# Substitutions in an antibody Fv against CbtA

The target was the cytoskeleton-binding toxin CbtA from Escherichia coli.

Target sequence: MKTLPVLPGQAASSRPSPVEIWQILLSRLLDQHYGLTLNDTPFADERVIEQHIEAGISLCDAVNFLVEKYALVRTDQPGFSACTRSQLINSIDILRARRATGLMTRDNYRTVNNITLGKYPEAK

Starting Fv, numbered sequentially along each chain: VH: QVQLVQSGAEVKKPGSSVKVSCKASGYTFTDSMISWVRQAPGQGLEYLGIIILKNGNINYNEKFKGRVTITADKSTSTAYMELSSLRSEDTAVYYCARQLIYDPPYTENGFVWGQGTMVTVSS VL: DVVMTQSPLSLPVTLGQPASISCRSSQSLKYVFLPDELYWFQQRPGQSPRRLIYKVSNRDSGVPDRFSGSGSGTDFTLKISRVEAEDVGVYYCMQALKLPQTFGQGTKLEIK

In silico complex, binder last:
């Protein structure tokens, strides 16, 4: 974990909880695009993450709240984003983060998709 | 002790620029934000802009767009605000303030003000 | 920009009596389950502002418990249960939900 991300198909921590999935993806998105960590945001508190998941809030909307609140500017190279002036996270950014963290496998694709789209409580 | 010490008072002519410094101590400089707020004599508080020290993001109040420049020097834990094209209505006390990026419920000194820098713009 | 409106703008109070200051925002300051981003500052004569209350109702370190904050959404109140001589000054509310951060006009508290 400290040196390398968990690769797709790895058995260690192979069934992360919905909170852990948010922690992994939020950490990746904040670091890659904005140079921040979870501890720089209210999402350092697992209860805040739980409340967002239970309320059906998408991961994209949660990050974009922070982007708007702090007027965050993307510090990385341009990705899939078609708009270099938009600082918001879009669905392509979410998919890239899922791929990079091993959350796009056949075993987890549907569950992670539901969690990131705010549908997890309803899907179970 | 979180402390912000600002540079001394300045008297400037219209059309010139002023650069106010704000030296921070007592905390990890990159764990916070520095905002700039001014107060004209007998008036309220007015936001100029903010810098997030960890990533260098800056937001300016659109009212001052093009005239305010905020910078920071991490090696000296010092933030700077420069206001250009000065006018008489820019006469004010200029404050820096340290804010935490995330301010959890039990955090001492989560919002600390500098002592202020009087800037007088006169012909 | 979010407009913050305070009332009253001038508040003469007799020592030992309660005081109440209202702050209204032009937009809701709510975000889901997080506390509203509403702050109160005190500026004593000749001094820098000092934070009193953060996130609606949390007293900052060293703030006497005679100060309390309340409210939600668009309507917020700062109360002083028993005004003391040291409370003279100007009080500002501020929102930090959206940039630019914006302040109310200030309420000047004076002793009658």
């Amino acid at each position: 974990m400290k040196t390398l991300p968990v690769l797709p198909g790895q058995a260690a921590s192979s069934r992360p909880s919905p909170v852990e999935i948010w922690q992994i993806l939020l950490s990746r998105l904040l670091d890659q695009h904005y140079g921040l960590t979870l501890n720089d945001t209210p999402f350092a508190d697992e209860r805040v993450i739980e409340q967002h998941i239970e309320a059906g809030i998408s991961l994209c909307d949660a990050v974009n709240f922070l982007v708007e609140k702090y007027a965050l500017v993307r510090t990385d190279q341009p990705g899939f984003s078609a708009c270099t002036r938009s600082q918001l996270i879009n669905s392509i950014d979410i998919l890239r983060a899922r791929r990079a963290t091993g959350l796009m496998t056949r075993d987890n694709y549907r569950t992670v998709n539901n969690i990131t789209l705010g549908k997890y409580p309803e899907a179970k | 002790q979180v402390q912000l010490v600002q540079s001394g008072a300045e008297v400037k002519k219209p059309g010139s620029s002023v650069k106010v410094s704000c030296k921070a101590s007592g905390y990890t400089f990159t764990d916070s934000m520095i905002s700039w707020v001014r107060q004209a004599p007998g008036q309220g508080l007015e936001y100029l802009g903010i810098i997030i020290l960890k990533n260098g993001n800056i937001n300016y109040n659109e009212k001052f767009k093009g005239r305010v420049t905020i910078t920071a020097d991490k090696s000296t834990s010092t933030a700077y605000m420069e206001l250009s094209s000065l006018r008489s209505e820019d006469t004010a006390v200029y404050y820096c303030a340290r804010q935490l990026i995330y301010d959890p419920p039990y955090t001492e000194n989560g919002f600390v003000w500098g002592q202020g820098t009087m800037v007088t713009v006169s012909s | 920009d979010v407009v913050m409106t305070q009332s009253p703008l001038s508040l003469p109070v007799t020592l030992g009596q309660p005081a109440s200051i209202s702050c209204r925002s032009s937009q809701s300051l709510k975000y889901v389950f997080l506390p509203d981003e509403l702050y109160w500052f005190q500026q004593r004569p000749g001094q820098s502002p000092r934070r009193l209350i953060y996130k609606v109702s949390n007293r900052d370190s060293g703030v006497p418990d005679r100060f309390s904050g309340s409210g939600s959404g668009t309507d917020f109140t700062l109360k002083i249960s028993r005004v003391e001589a040291e409370d003279v000054g100007v009080y500002y509310c501020m929102q930090a939900l959206k940039l630019p951060q914006t302040f109310g006009q200030g309420t000047k508290l004076e002793i009658k």

All structures and changes in binding were computed, not measured experimentally.

## Step 1: heavy-chain N to I at position 59, light-chain E to D at position 37

These substitutions, in CDR-H2 and CDR-L1, left the prediction about level, so the starting design was retained. Heavy-chain I59 rested against target A71 as N59 had. Light-chain D37, shorter but still acidic, preserved the salt bridge to target K69.

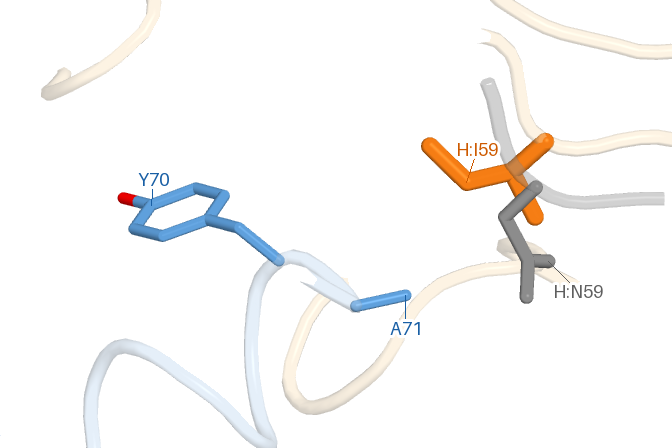
Heavy-chain N to I at position 59, with the old side chain gray, the new one orange, and target Y70 and A71 blue. Each close-up shows one of several predicted models, with close polar atoms joined by dashes; the description keeps to bonds found in a majority of the models.

## Step 2: light-chain E to A at position 37

With alanine here, the design ranked about the same and was not kept. The salt bridge to target K69 disappeared, and A37 made no lasting contact. The charge pair therefore seemed dispensable, perhaps because its attraction barely repaid the cost of displacing water.

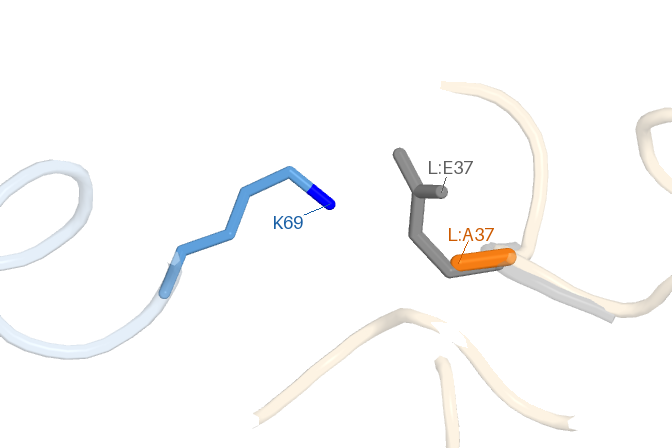
Light-chain E to A at position 37, with target K69.

## Step 3: heavy-chain D to E at position 103, light-chain F to G at position 33

The modelled interaction got stronger with this CDR-H3 and CDR-L1 pair, giving a new best design so far. Neither acid at heavy-chain position 103 contacted the target steadily. Light-chain F33 had lain against target Q51 and A55, whereas G33 only grazed V48 and Q51, and neighboring light-chain V32 gained contact with Q51. Removing the ring may have let the loop settle against this helix, although neither substitution was tested alone.

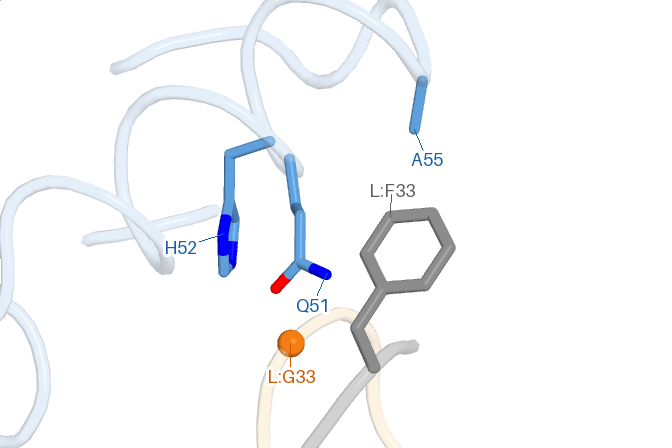
Light-chain F to G at position 33, with target Q51, H52 and A55.

## Step 4: light-chain Y to L at position 31

This CDR-L1 variant came out behind the best design so far in the prediction and was dropped. Y31 had hydrogen-bonded to target H52 and leaned on both H52 and F65. Leucine, lacking the hydroxyl and aromatic ring, reached only F65. Nearby light-chain V32 and L34 also lost contacts, suggesting that tyrosine helped position the loop.

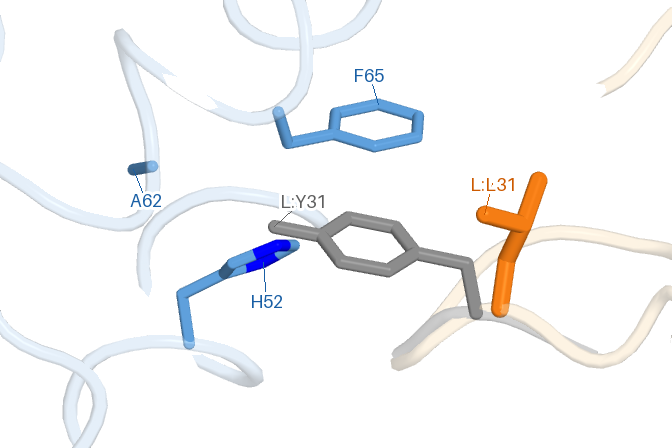
Light-chain Y to L at position 31, with target H52, A62 and F65.

## Step 5: heavy-chain N to A at position 57 and Y to F at position 102

The predicted effect was roughly neutral, and neither substitution was kept. In CDR-H2, A57 still touched target L72 and V73 but lost asparagine's hydrogen bond to the V73 backbone. In CDR-H3, F102 covered target T41 and P42 as tyrosine had. Neither the amide nor the hydroxyl appeared essential.

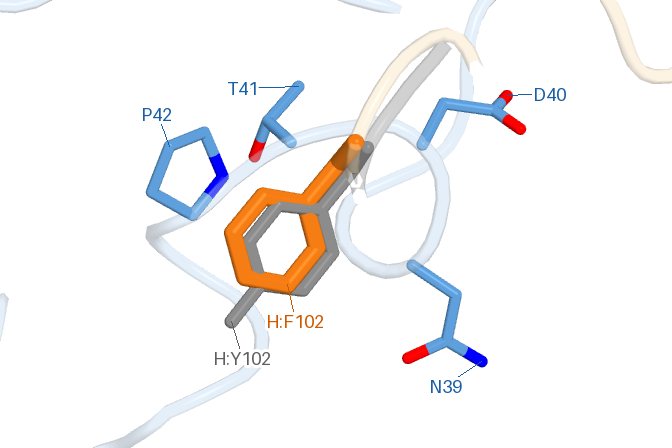
Heavy-chain Y to F at position 102, with target N39, D40, T41 and P42.

## Step 6: light-chain V to A at position 32 and L to M at position 99

This variant was expected to be a weaker binder and was discarded. In CDR-L1, V32 had touched target Q51, H52 and I57, while the smaller A32 reached only H52. In CDR-L3, M99 retained leucine's contacts with target Y70 and A71, trading contact with K69 for a main-chain hydrogen bond to E68. Reduced packing at position 32 was a plausible cause, though it was not isolated.

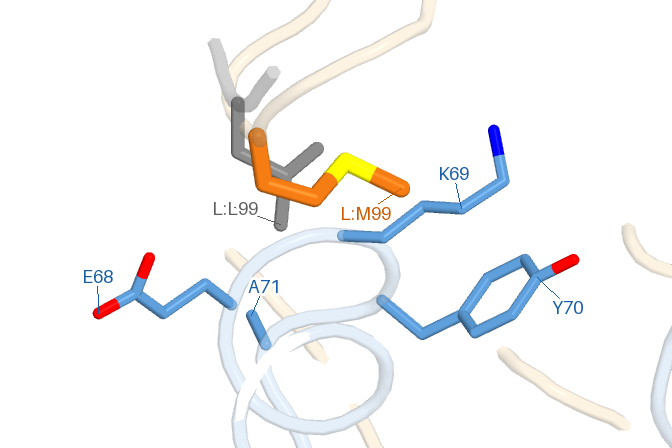
Light-chain L to M at position 99, with target E68, K69, Y70 and A71.

## Step 7: heavy-chain I to W at position 52 and N to W at position 57

With two tryptophans in CDR-H2, the modelled interaction got much weaker, and both were rejected. I52 had only brushed target Y70 and L72; W52 pressed against these plus L36 and D40. W57 spread beyond target L72 and V73 onto Y34, L36 and T75, but lost the hydrogen bond to V73.

Elsewhere, heavy-chain N55 lost its hydrogen bond to target Y34, and heavy-chain N59 and I101 lost contact with target A71 and D40, respectively. The bulky rings probably gained their reach by displacing well-seated neighbors.

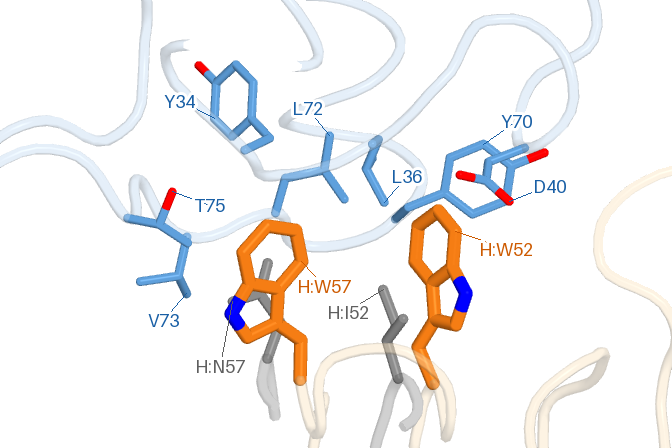
Heavy-chain I to W at position 52 and N to W at position 57, with target residues including L36, Y70 and L72.

## Step 8: light-chain G to V at position 33 and L to E at position 99

The pair ranked slightly lower and was set aside. E99 stayed against target Y70 and A71 and formed a main-chain hydrogen bond with K69. V33 met target Q51 more fully than glycine had, but light-chain V32 lost contact with Q51 and H52. A branched side chain may have disturbed CDR-L1, although the new charge at position 99 could also have mattered.

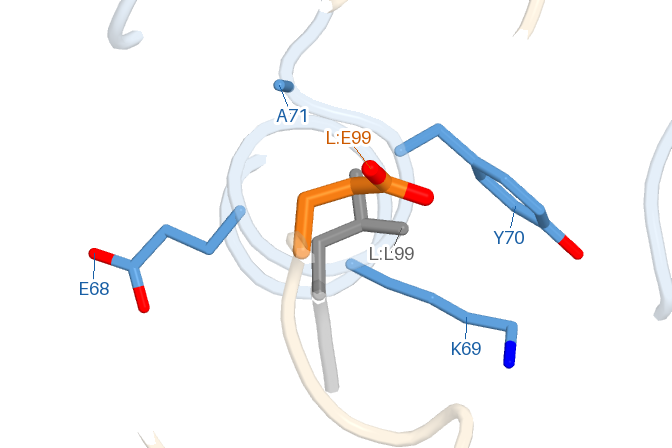
Light-chain L to E at position 99, with target E68, K69, Y70 and A71.

## Step 9: light-chain E to D at position 37 and L to M at position 99

This combination came out slightly ahead in the prediction and became the best design so far. D37 maintained the salt bridge to target K69. M99 kept leucine's contacts with target Y70 and A71 and again bonded to E68 through the backbone. Heavy-chain N55, N57 and I101 also gained contacts.

Neither substitution could take sole credit, but the tolerance of M99 here pointed toward A32 as the liability in step 6.

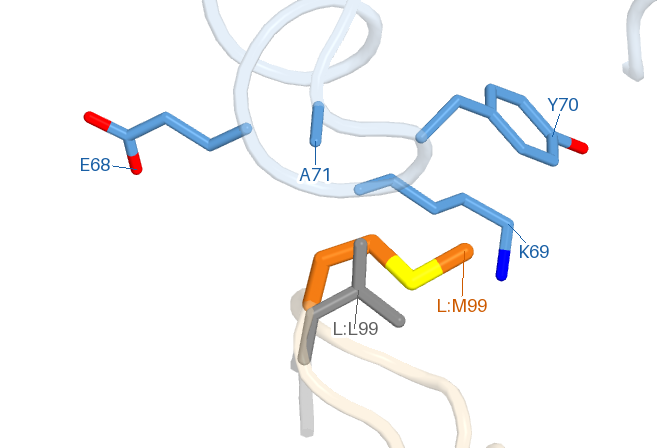
Light-chain L to M at position 99, beside target E68, K69, Y70 and A71.

## Step 10: heavy-chain L to I at position 53 and L to P at position 100

The modelled interaction was essentially unchanged by these CDR-H2 and CDR-H3 substitutions, and neither was carried forward. Neither position had a persistent target contact before or after, which may explain why even the conformationally restricted proline was tolerated.

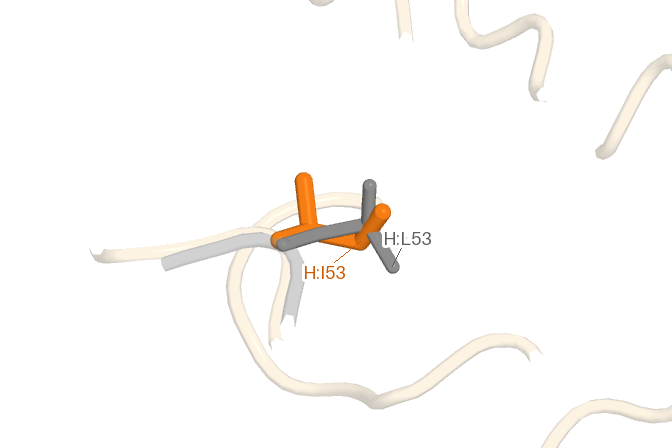
Heavy-chain L to I at position 53, with no target residue close enough to show.

## Step 11: heavy-chain L to P at position 100 and T to S at position 107

This CDR-H3 pair ranked alongside the best design so far, which stayed in place. Old and new residues alike lacked steady target contacts. The backbone hydrogen bond between light-chain M99 and target E68 vanished without an evident penalty.

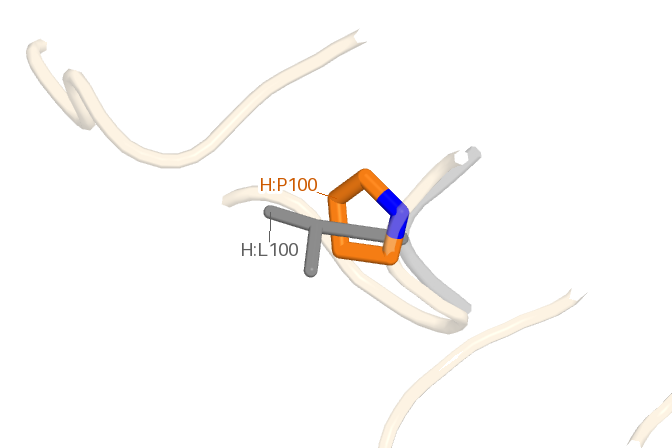
Heavy-chain L to P at position 100, with no target residue near enough to draw.

## Step 12: heavy-chain L to I at position 53 and T to S at position 107

Together, these conservative substitutions had little predicted effect and were not adopted. Again, neither position engaged the target steadily. Several contacts shifted elsewhere, including loss of the hydrogen bond from heavy-chain N57 to target V73, which had also seemed dispensable in step 5.

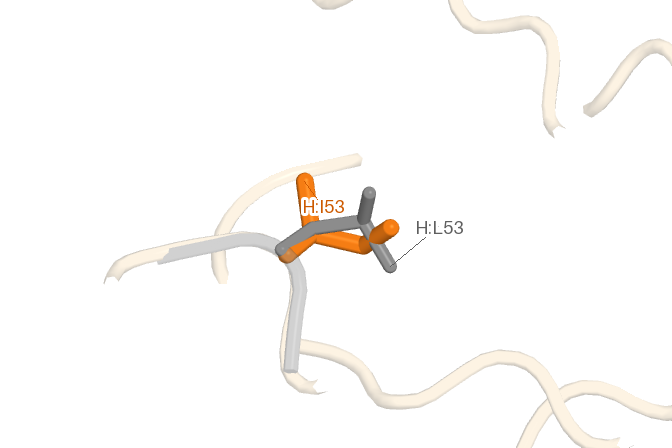
Heavy-chain L to I at position 53, with no target residue within drawing range.

## Step 13: light-chain M to A at position 99

The predicted effect was slightly positive, making this the best design so far. Alanine preserved methionine's contacts with target Y70 and A71, and its backbone hydrogen-bonded to K69 as well as E68. A methyl group apparently sufficed here and may have let the two backbones align more easily.

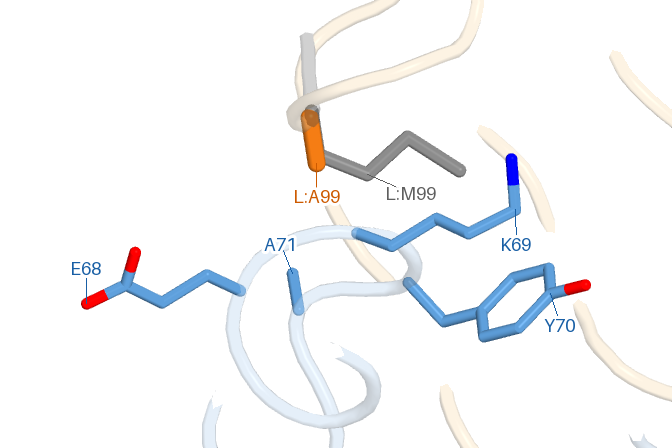
Light-chain M to A at position 99, with target E68, K69, Y70 and A71.

## Step 14: heavy-chain Y to R at position 102, light-chain Y to M at position 31

Replacing both tyrosines weakened the modelled interaction, and the variant was dropped. Heavy-chain R102 kept the contacts with target T41 and P42, adding A44 and a hydrogen bond to the N39 backbone. Light-chain M31 retained target F65 but lost both packing and hydrogen bonding with H52. The resemblance to step 4 implicated the loss of Y31, though arginine's own effect remained unknown.

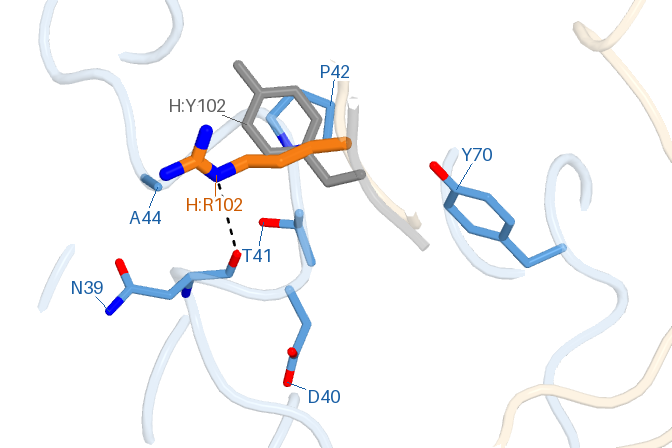
Heavy-chain Y to R at position 102, with target residues including N39, T41, P42 and A44.

## Step 15: light-chain G to T at position 33

Threonine fell slightly behind in the prediction, so glycine stayed. T33 hydrogen-bonded to target Q51, which glycine had only skimmed, and light-chain K98 gained a salt bridge to target E68. However, light-chain L34 lost contact with target F65, as did heavy-chain I101 with target Y70. As with valine, branching may have restricted a loop shape that glycine allowed.

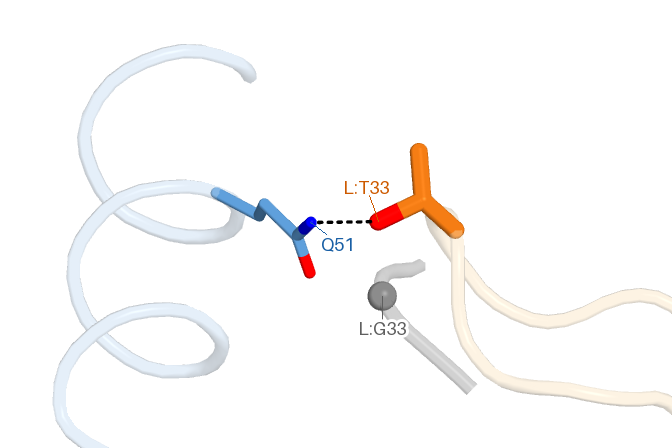
Light-chain G to T at position 33, with target Q51.

## The final design

The best design overall came from step 13 and was expected to be a much stronger binder than the start. It carried heavy-chain D to E at position 103, plus light-chain F to G at position 33, E to D at position 37 and L to A at position 99.

Final sequences: VH: QVQLVQSGAEVKKPGSSVKVSCKASGYTFTDSMISWVRQAPGQGLEYLGIIILKNGNINYNEKFKGRVTITADKSTSTAYMELSSLRSEDTAVYYCARQLIYEPPYTENGFVWGQGTMVTVSS VL: DVVMTQSPLSLPVTLGQPASISCRSSQSLKYVGLPDDLYWFQQRPGQSPRRLIYKVSNRDSGVPDRFSGSGSGTDFTLKISRVEAEDVGVYYCMQALKAPQTFGQGTKLEIK

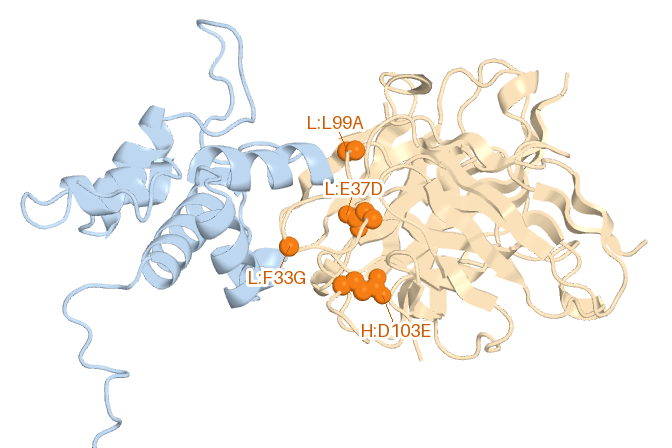
The final complex, with the target pale blue, the binder pale orange, and side chains that differ from the start as orange spheres.

## What the predictions favored against CbtA

The clearest preferences lay in the light chain. The predictions favored tyrosine at position 31 against target H52 and F65, probably valine over alanine at 32, and glycine at 33. Alanine suited position 99, where its backbone met target E68 and K69. An acid at position 37 appeared optional. Light-chain L34, never varied, supplied hydrophobic contact with target P42, V48 and F65.

In the heavy chain, either Y or F at position 102 suited target T41 and P42. Heavy-chain K54 paired with target D40, while heavy-chain N55 and I101 hydrogen-bonded to target Y34 and Y70, respectively, though no alternatives were tested.

The predictions argued against replacing light-chain Y31 with a nonaromatic hydrophobic residue, placing a branched side chain at light-chain position 33, or crowding heavy-chain positions 52 and 57 with paired tryptophans.